A nanobody against a TetR family regulator

A tryptophan, with its broad, flat ring, is the most distinctive residue of the site we are looking at. It lies in a helix of our target, a TetR family transcriptional regulator from Mycobacteriales, near a helical stretch that mixes charged and hydrophobic side chains. Every structure here is predicted, and the changes in binding come from a model's assessment of those structures, not from experiment.

Here is the target sequence: MSDPVAREATRRRLTAKQADTVDRLGRCAMDVLSREGFAGLTIRLVAAEAGVGAATAYTYFSSKEHLVAEVFWRRLAGTPVPANDSPDRTARVVAVLRHIALLVADEPELAGAVTTALLGKDPDVEHLRLRIGVEINRRLSEALGADSDPSVVETLELMYAGALVRAGMGYASYQQIADLLEKSARLVLG

And here is the starting nanobody: QVQLVESGGGLVQAGGSLRLSCAASGFTGDIEIMAWYRQAPGKEREWVAAIAVRNGLTRYADSVKGRFTISRDNAKNTVYLQMNSLKPEDTAVYYCNVFVLPRDGQYADYWGQGTQVTVSA

The predicted pose of the binder on its target:
Amino acid sequence: MSDPVAREATRRRLTAKQADTVDRLGRCAMDVLSREGFAGLTIRLVAAEAGVGAATAYTYFSSKEHLVAEVFWRRLAGTPVPANDSPDRTARVVAVLRHIALLVADEPELAGAVTTALLGKDPDVEHLRLRIGVEINRRLSEALGADSDPSVVETLELMYAGALVRAGMGYASYQQIADLLEKSARLVLG
Amino acid sequence: QVQLVESGGGLVQAGGSLRLSCAASGFTGDIEIMAWYRQAPGKEREWVAAIAVRNGLTRYADSVKGRFTISRDNAKNTVYLQMNSLKPEDTAVYYCNVFVLPRDGQYADYWGQGTQVTVSA
């Protein structure tokens, strides 16, 4: 039984050339998103912008929600939290929360689109949601330190998720959300 | 060297059950997610179920919710897929997947060779 396609984050295992194509689709998605908004974003427009056939683009991305979620995931995974040697666990947690909250602060169309995409029902988005969640959990647990209480980590995750939704709905800027997350973390951690 | 060894596939009549297992060894990074995917002939590989190692959170594709259960043996780095109420549509090669988040922010996926599940009418 042969398997011509092995799935990684994009529906298929990638050669180096295919990985370059996927990266180009992601960059073009950002351009289309900033120009047309999420409502105007389509896989077909992104493919046209990237110089790729629409059918080929659909072999990588099942939907615009999947494409947007993948762009966000790659941004998160590729932007490590700077080392923080503070002996104060609250300061380390605040630094992580601010870092993640500001990851897309300069790209408001992406930030809003990510909120919408991650709430969607696309199965490929569902797998990315789990990966994003695990990475955020990992960063918070490491910032808390060796004796991290899982319920404290879960509380911080809920805080972050709520803040992200508020920012994505336009209730606050991402700077305001980062400041709120700092205040909230100090309340939780004491 | 990294090894993922699937077992438990086979031929079963519709309505039956199978339990797949995947033993993971040889990893130098932290395993973060263990998952099952499947691929029917001529179809794209699709995600089936996953379990997050750190907190035990499980997720399922809509097509298998309520019928399949993913679980993990912490002591043995082994993930299981209990498949109940099997349908002919579940016929596929089932792949174990392990997601590792290394220190440098570069993630890695590892895949098993797959185990065939065939559900007869």

Numbering runs sequentially along each chain, without an antibody scheme. At the outset, the nanobody's CDR3 loop covers the target's Trp73 and Arg131, while CDR1 and CDR2 meet the target's Leu130 and Val134. Every mutation is in the nanobody. Each mutant is built on the current lead, initially this starting design, and replaces it only by outperforming it.

We begin with Gly105 to Ala, at a CDR3 position with no lasting target contact. The result is a large predicted loss, and the model cannot place the nanobody reliably. Contacts do not explain this, but glycine allows backbone angles that alanine resists, so the loop may need that freedom.

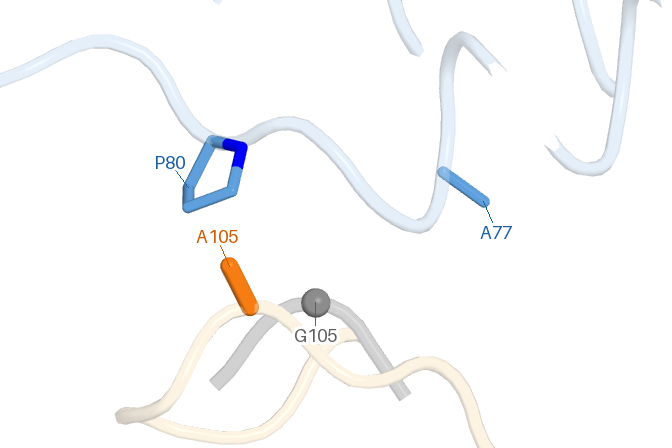
Gly105 to Ala near target Ala77 and Pro80, with the old residue in gray, the new in orange and the target's residues in blue. The close-ups each come from a single predicted structure, whose polar contacts are dashed; the text counts only contacts that most of the models share.

The next mutant pairs Ala52 to Tyr with Leu101 to Trp. Ala52, in CDR2, grazes the target's Leu130 and Val134, and Leu101, in CDR3, rests against its Glu135 and Arg138. Predicted affinity falls sharply, leaving no trustworthy binding arrangement. Either new ring could be too bulky for its place.

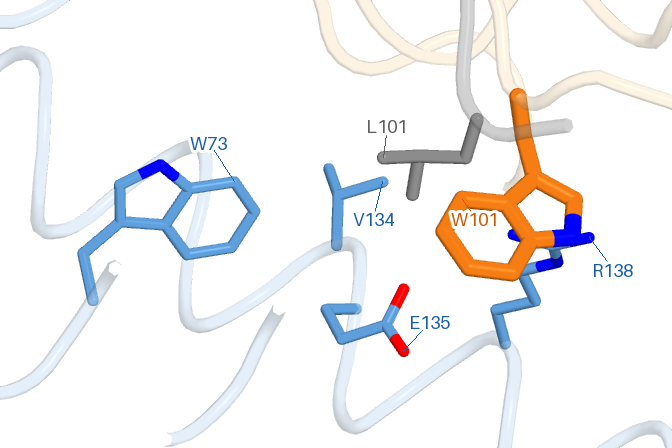
Leu101 to Trp, overlaid on the lead's pose, with target Trp73, Val134, Glu135 and Arg138.

Now take Ile33 to Val with Arg54 to Lys. In CDR1, Ile33 contacts the target's Leu130, Arg131 and Val134; in CDR2, Arg54 lies against the target's Arg138, despite their like charges. This mutant ranks far worse, and its docking is uncertain. Both mutations are conservative, and we cannot separate their effects.

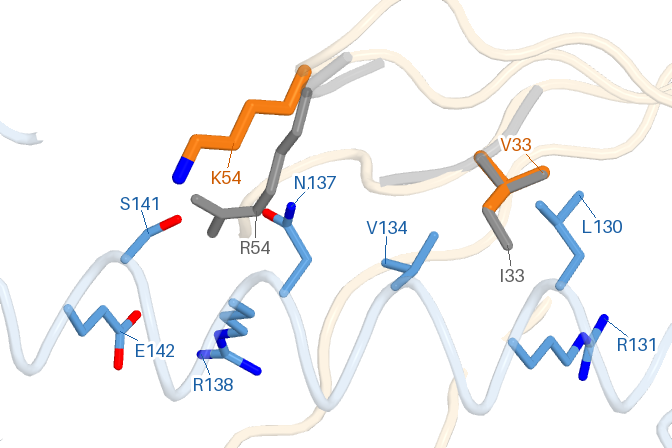
Ile33 to Val and Arg54 to Lys, overlaid on the lead's pose, with target Leu130, Arg131, Val134 and Arg138.

Arg54 to Glu, on its own, reverses the charge beside the target's Arg138. It underperforms badly in silico, with no dependable placement. One might expect a salt bridge, but charge matching is evidently not enough. Perhaps arginine's length or flat guanidinium group matters more.

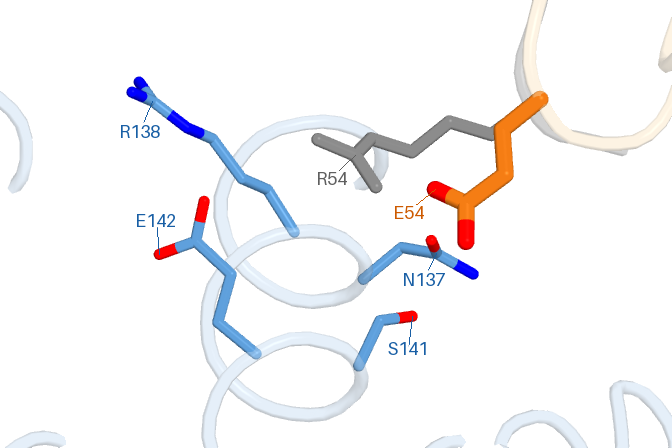
Arg54 to Glu, overlaid on the lead's pose, with target Asn137, Arg138, Ser141 and Glu142.

Next come Asn55 to Ser in CDR2 and Ala108 to Thr in CDR3. Asn55 only brushes the target's Asn137, and Ala108 has no regular partner. We get a predicted gain, and both mutations enter the current lead. The nanobody shifts on the target, yet neither new residue holds a contact, so the benefit may be indirect and cannot be assigned to either one.

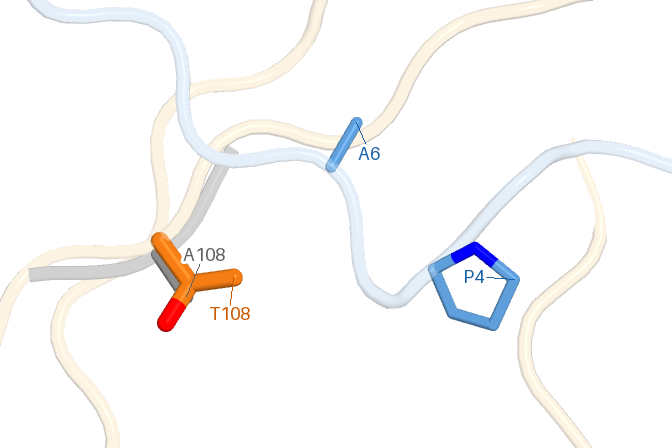
Ala108 to Thr, with target Pro4 and Ala6.

Phe99 to Leu changes a CDR3 residue that sits against the target's Trp73 and Arg131. Predicted affinity rises substantially, and Leu99 is carried forward. It keeps both partners while the nanobody shifts again. Framework Tyr37 now touches and hydrogen-bonds to the target's His127, framework Glu44 reaches the target's Thr59, and Arg54 eases away from the target's Arg138. The smaller, more flexible leucine probably lets the framework settle onto the target.

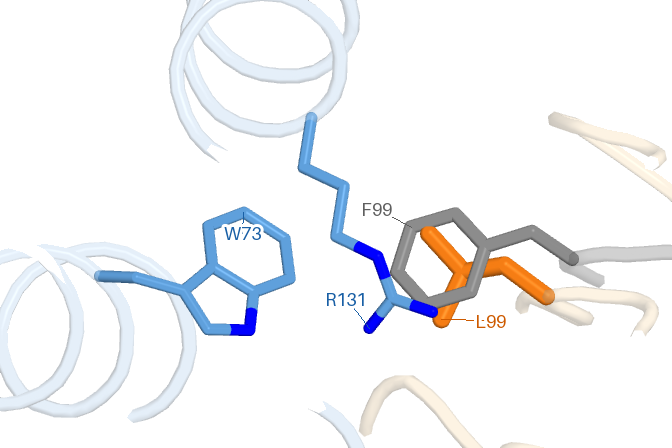
Phe99 to Leu, with target Trp73 and Arg131.

We turn to Ala50 to His with Tyr107 to Asp. Ala50, in CDR2, lightly touches the target's His127 and Leu130. Tyr107, in CDR3, contacts the target's Trp73 and Glu135 and hydrogen-bonds to that glutamate. The pair ranks much worse, and the model finds no convincing complex. Aspartate would remove the ring and bring negative charge toward an acid, though crowding by histidine could also be responsible.

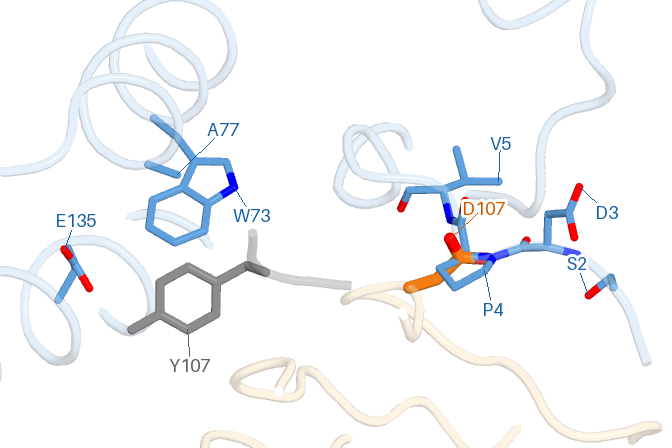
Tyr107 to Asp, overlaid on the lead's pose, with target Val5, Trp73, Ala77 and Glu135.

Consider Arg59 to Ser with Tyr110 to Arg. Arg59, in CDR2, forms a salt bridge with the target's Glu126, while Tyr110, in CDR3, skims the target's Pro4. Predicted affinity decreases steeply. Neither replacement keeps a contact, and although framework Trp47 gains a hydrogen bond to the target's His127, the nanobody's Asn97 loses one to the target's Arg131. The missing salt bridge is a plausible cause, but it is not tested alone.

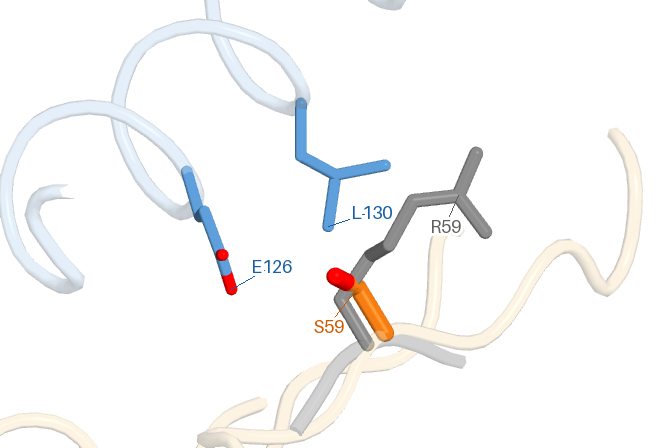
Arg59 to Ser, with target Glu126 and Leu130.

Leu57 to Tyr alters a CDR2 residue that leans on the target's Leu130. This one underperforms in silico. The tyrosine gives up that contact and only just reaches the target's Glu154, so a snug hydrophobic pairing seems to be traded for very little.

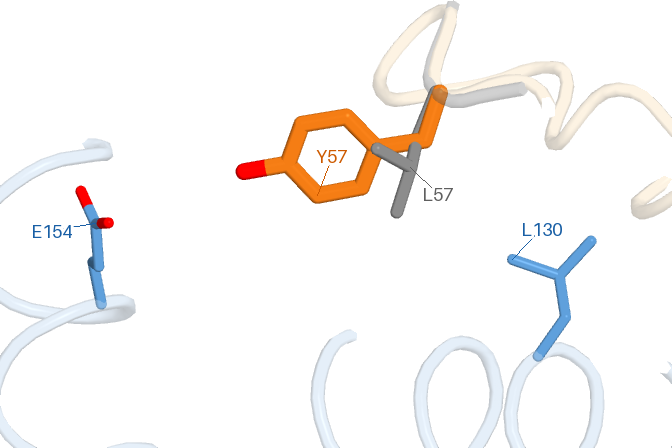
Leu57 to Tyr, with target Leu130 and Glu154.

Tyr107 to Phe removes just a hydroxyl from the residue that touches the target's Trp73 and hydrogen-bonds to its Glu135. The predicted loss is large. The ring still contacts both and adds the target's Ala77, and the nanobody's Thr108 and Tyr110 pick up the target's Val5, but the hydrogen bond is gone. That points to the hydroxyl as something extra packing cannot replace.

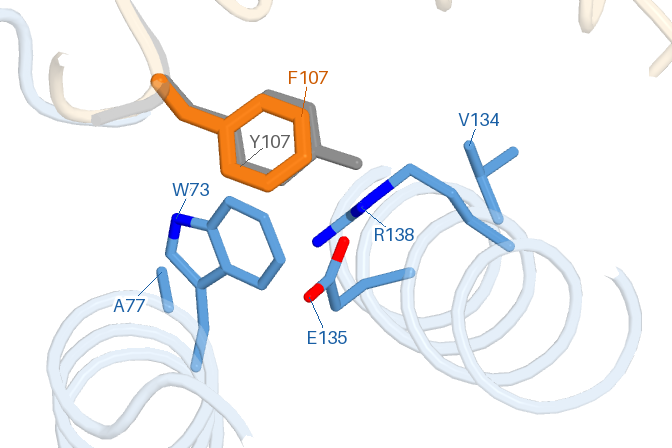
Tyr107 to Phe, with target Trp73, Ala77 and Glu135.

Now Arg54 to Tyr joins Leu57 to Tyr. In the current lead, Arg54 is in marginal contact with the target's Arg138, and Leu57 meets its Leu130. The mutant ranks far worse and cannot be docked with any certainty. Tyr57 alone costs less, which suggests that replacing Arg54 adds to the damage, though its faint contact does not show why.

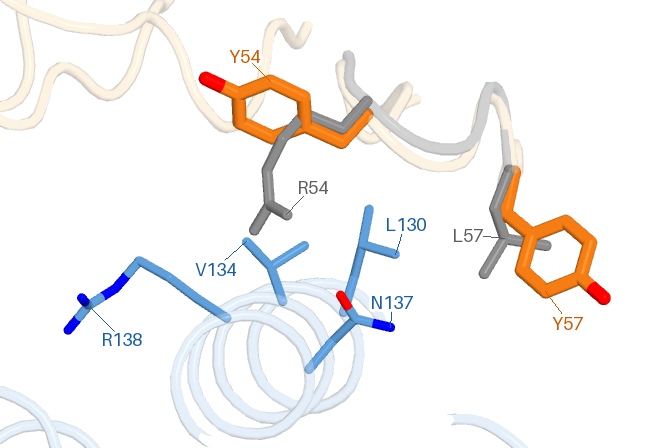
Arg54 to Tyr and Leu57 to Tyr, overlaid on the lead's pose, with target Leu130, Val134, Asn137 and Arg138.

Another mutant combines Tyr107 to Asp with Tyr110 to Phe. The first tyrosine engages the target's Trp73 and Glu135, and the second hardly reaches its Pro4. Predicted affinity falls a long way, and the complex is left undefined. Given the phenylalanine result at 107, that position is the likelier source.

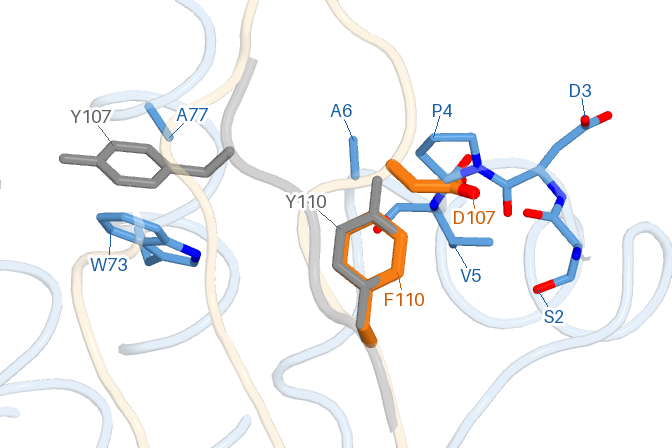
Tyr107 to Asp and Tyr110 to Phe, overlaid on the lead's pose, with target Pro4, Val5, Trp73 and Ala77.

Next, Ile33 to Val comes with Pro102 to Asp. Ile33 spans the target's Leu130, Arg131 and Val134, whereas Pro102, in CDR3, has no persistent contact. The mutant outperforms the current lead in silico and takes its place. Val33 retains only the target's Val134, Asp102 finds no partner, and the nanobody's Ala52 closes onto the target's Leu130. Valine may make room, or losing proline may relax the loop. Since valine is tolerated here, Lys54 becomes the stronger suspect in the earlier pairing, although the background differs.

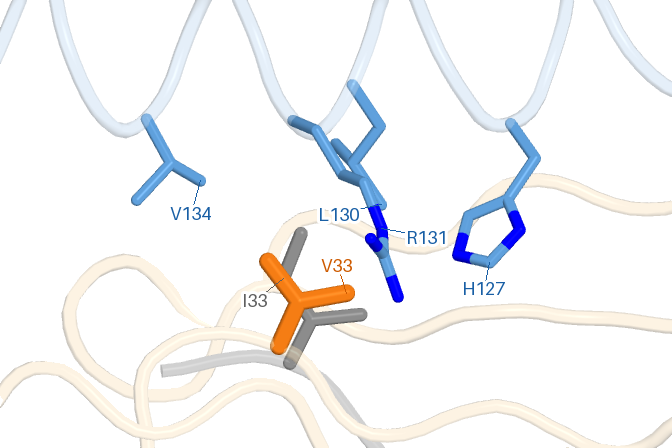
Ile33 to Val, with target His127, Leu130, Arg131 and Val134.

Gln106 to Lys adds a charge at a CDR3 position without a consistent target partner. Predicted affinity is essentially unchanged, so the current lead keeps glutamine. Lysine also stays free, and Thr108 gains a touch on the target's Ala6. This side chain probably faces solvent.

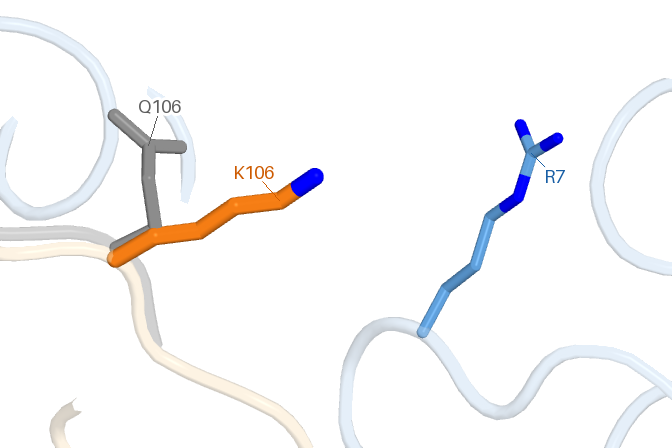
Gln106 to Lys, with target Arg7.

Then we have Arg54 to Tyr with Tyr107 to Lys. Arg54 now lies against the target's Arg138, and Tyr107 contacts its Trp73, Ala77 and Glu135, keeping the hydrogen bond. There is a heavy predicted loss, with no credible orientation. Lysine could in principle pair with the glutamate but lacks the ring, and either mutation might account for the result.

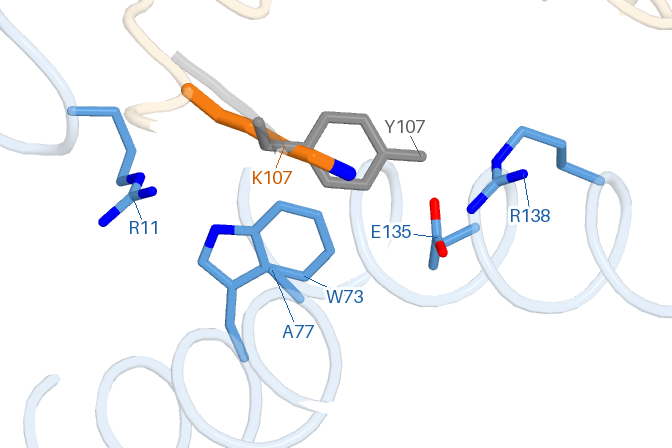
Tyr107 to Lys, with target Trp73, Ala77, Glu135 and Arg138.

Leu57 to Phe and Arg59 to Lys change the residues facing the target's Leu130 and Glu126, respectively. Predicted affinity decreases. Phe57 keeps its partner, but Lys59 loses the salt bridge, lying instead against the target's Leu130 and near its positively charged Arg129. The nanobody's Asp62 also approaches the target's Glu126. The lost bridge and these like-charge encounters may explain the decline, though the phenylalanine could contribute.

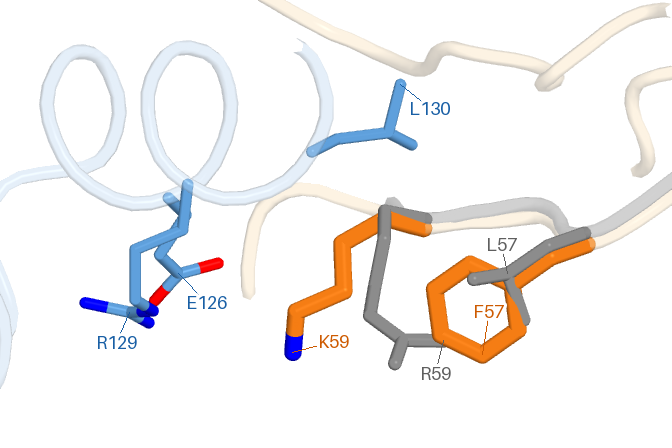
Leu57 to Phe and Arg59 to Lys, with target Glu126, Arg129 and Leu130.

Take Val33 to Leu with Tyr107 to Gly. Val33 touches the target's Val134, and Tyr107 holds its Trp73, Ala77 and Glu135. This mutant ranks much worse, with no settled binding mode. Glycine removes both ring and hydroxyl, which may be reason enough, so we learn little about leucine at 33.

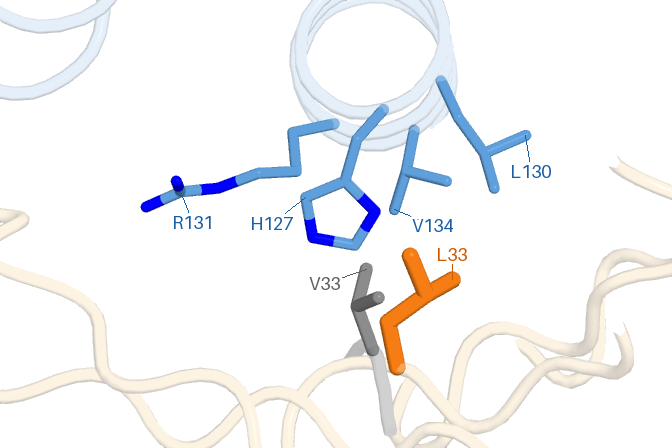
Val33 to Leu, with target His127, Leu130, Arg131 and Val134.

The best design overall therefore carries Ile33 to Val, Asn55 to Ser, Phe99 to Leu, Pro102 to Asp and Ala108 to Thr. It ranks far better than the start, and its interface is predicted with confidence.

Here is its sequence: QVQLVESGGGLVQAGGSLRLSCAASGFTGDIEVMAWYRQAPGKEREWVAAIAVRSGLTRYADSVKGRFTISRDNAKNTVYLQMNSLKPEDTAVYYCNVLVLDRDGQYTDYWGQGTQVTVSA

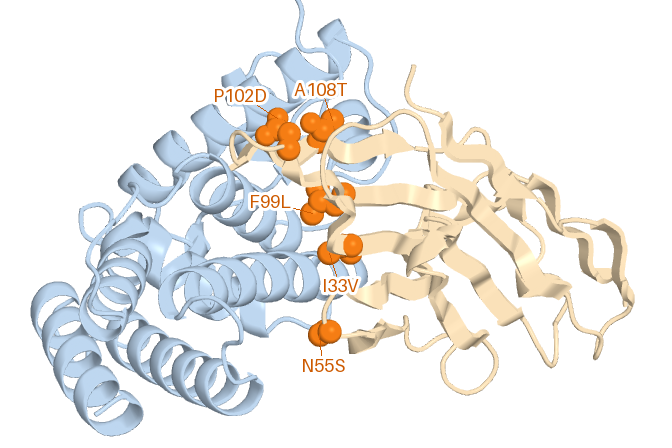
The final complex, with the target in pale blue, the nanobody in pale orange and the side chains that differ from the start as orange spheres.

So what does this target want? Around its Trp73, the predictions favor a nanobody with leucine rather than phenylalanine at 99, and tyrosine at 107, offering a ring to the tryptophan and a hydroxyl to the target's Glu135. They favor compact hydrophobic residues, Val33, Ala52 and Leu57, over the target's Leu130 and Val134, and arginine at 59 for its Glu126. In the final model, the nanobody's Asn97 and Asp109 hold the target's Arg131, and Leu101 and Arg54 meet its Arg138. The framework contributes too, with Tyr37 and Trp47 at the target's His127, and Glu44, Arg45 and Trp111 along its loop from Arg11 to Arg13.

The predictions argue against replacing the nanobody's Tyr107, Arg59 or Gly105, against aromatic rings at 57 and, less certainly, against added bulk at 50, 52 or 101. They also favor leaving Arg54 alone, even though it faces another arginine.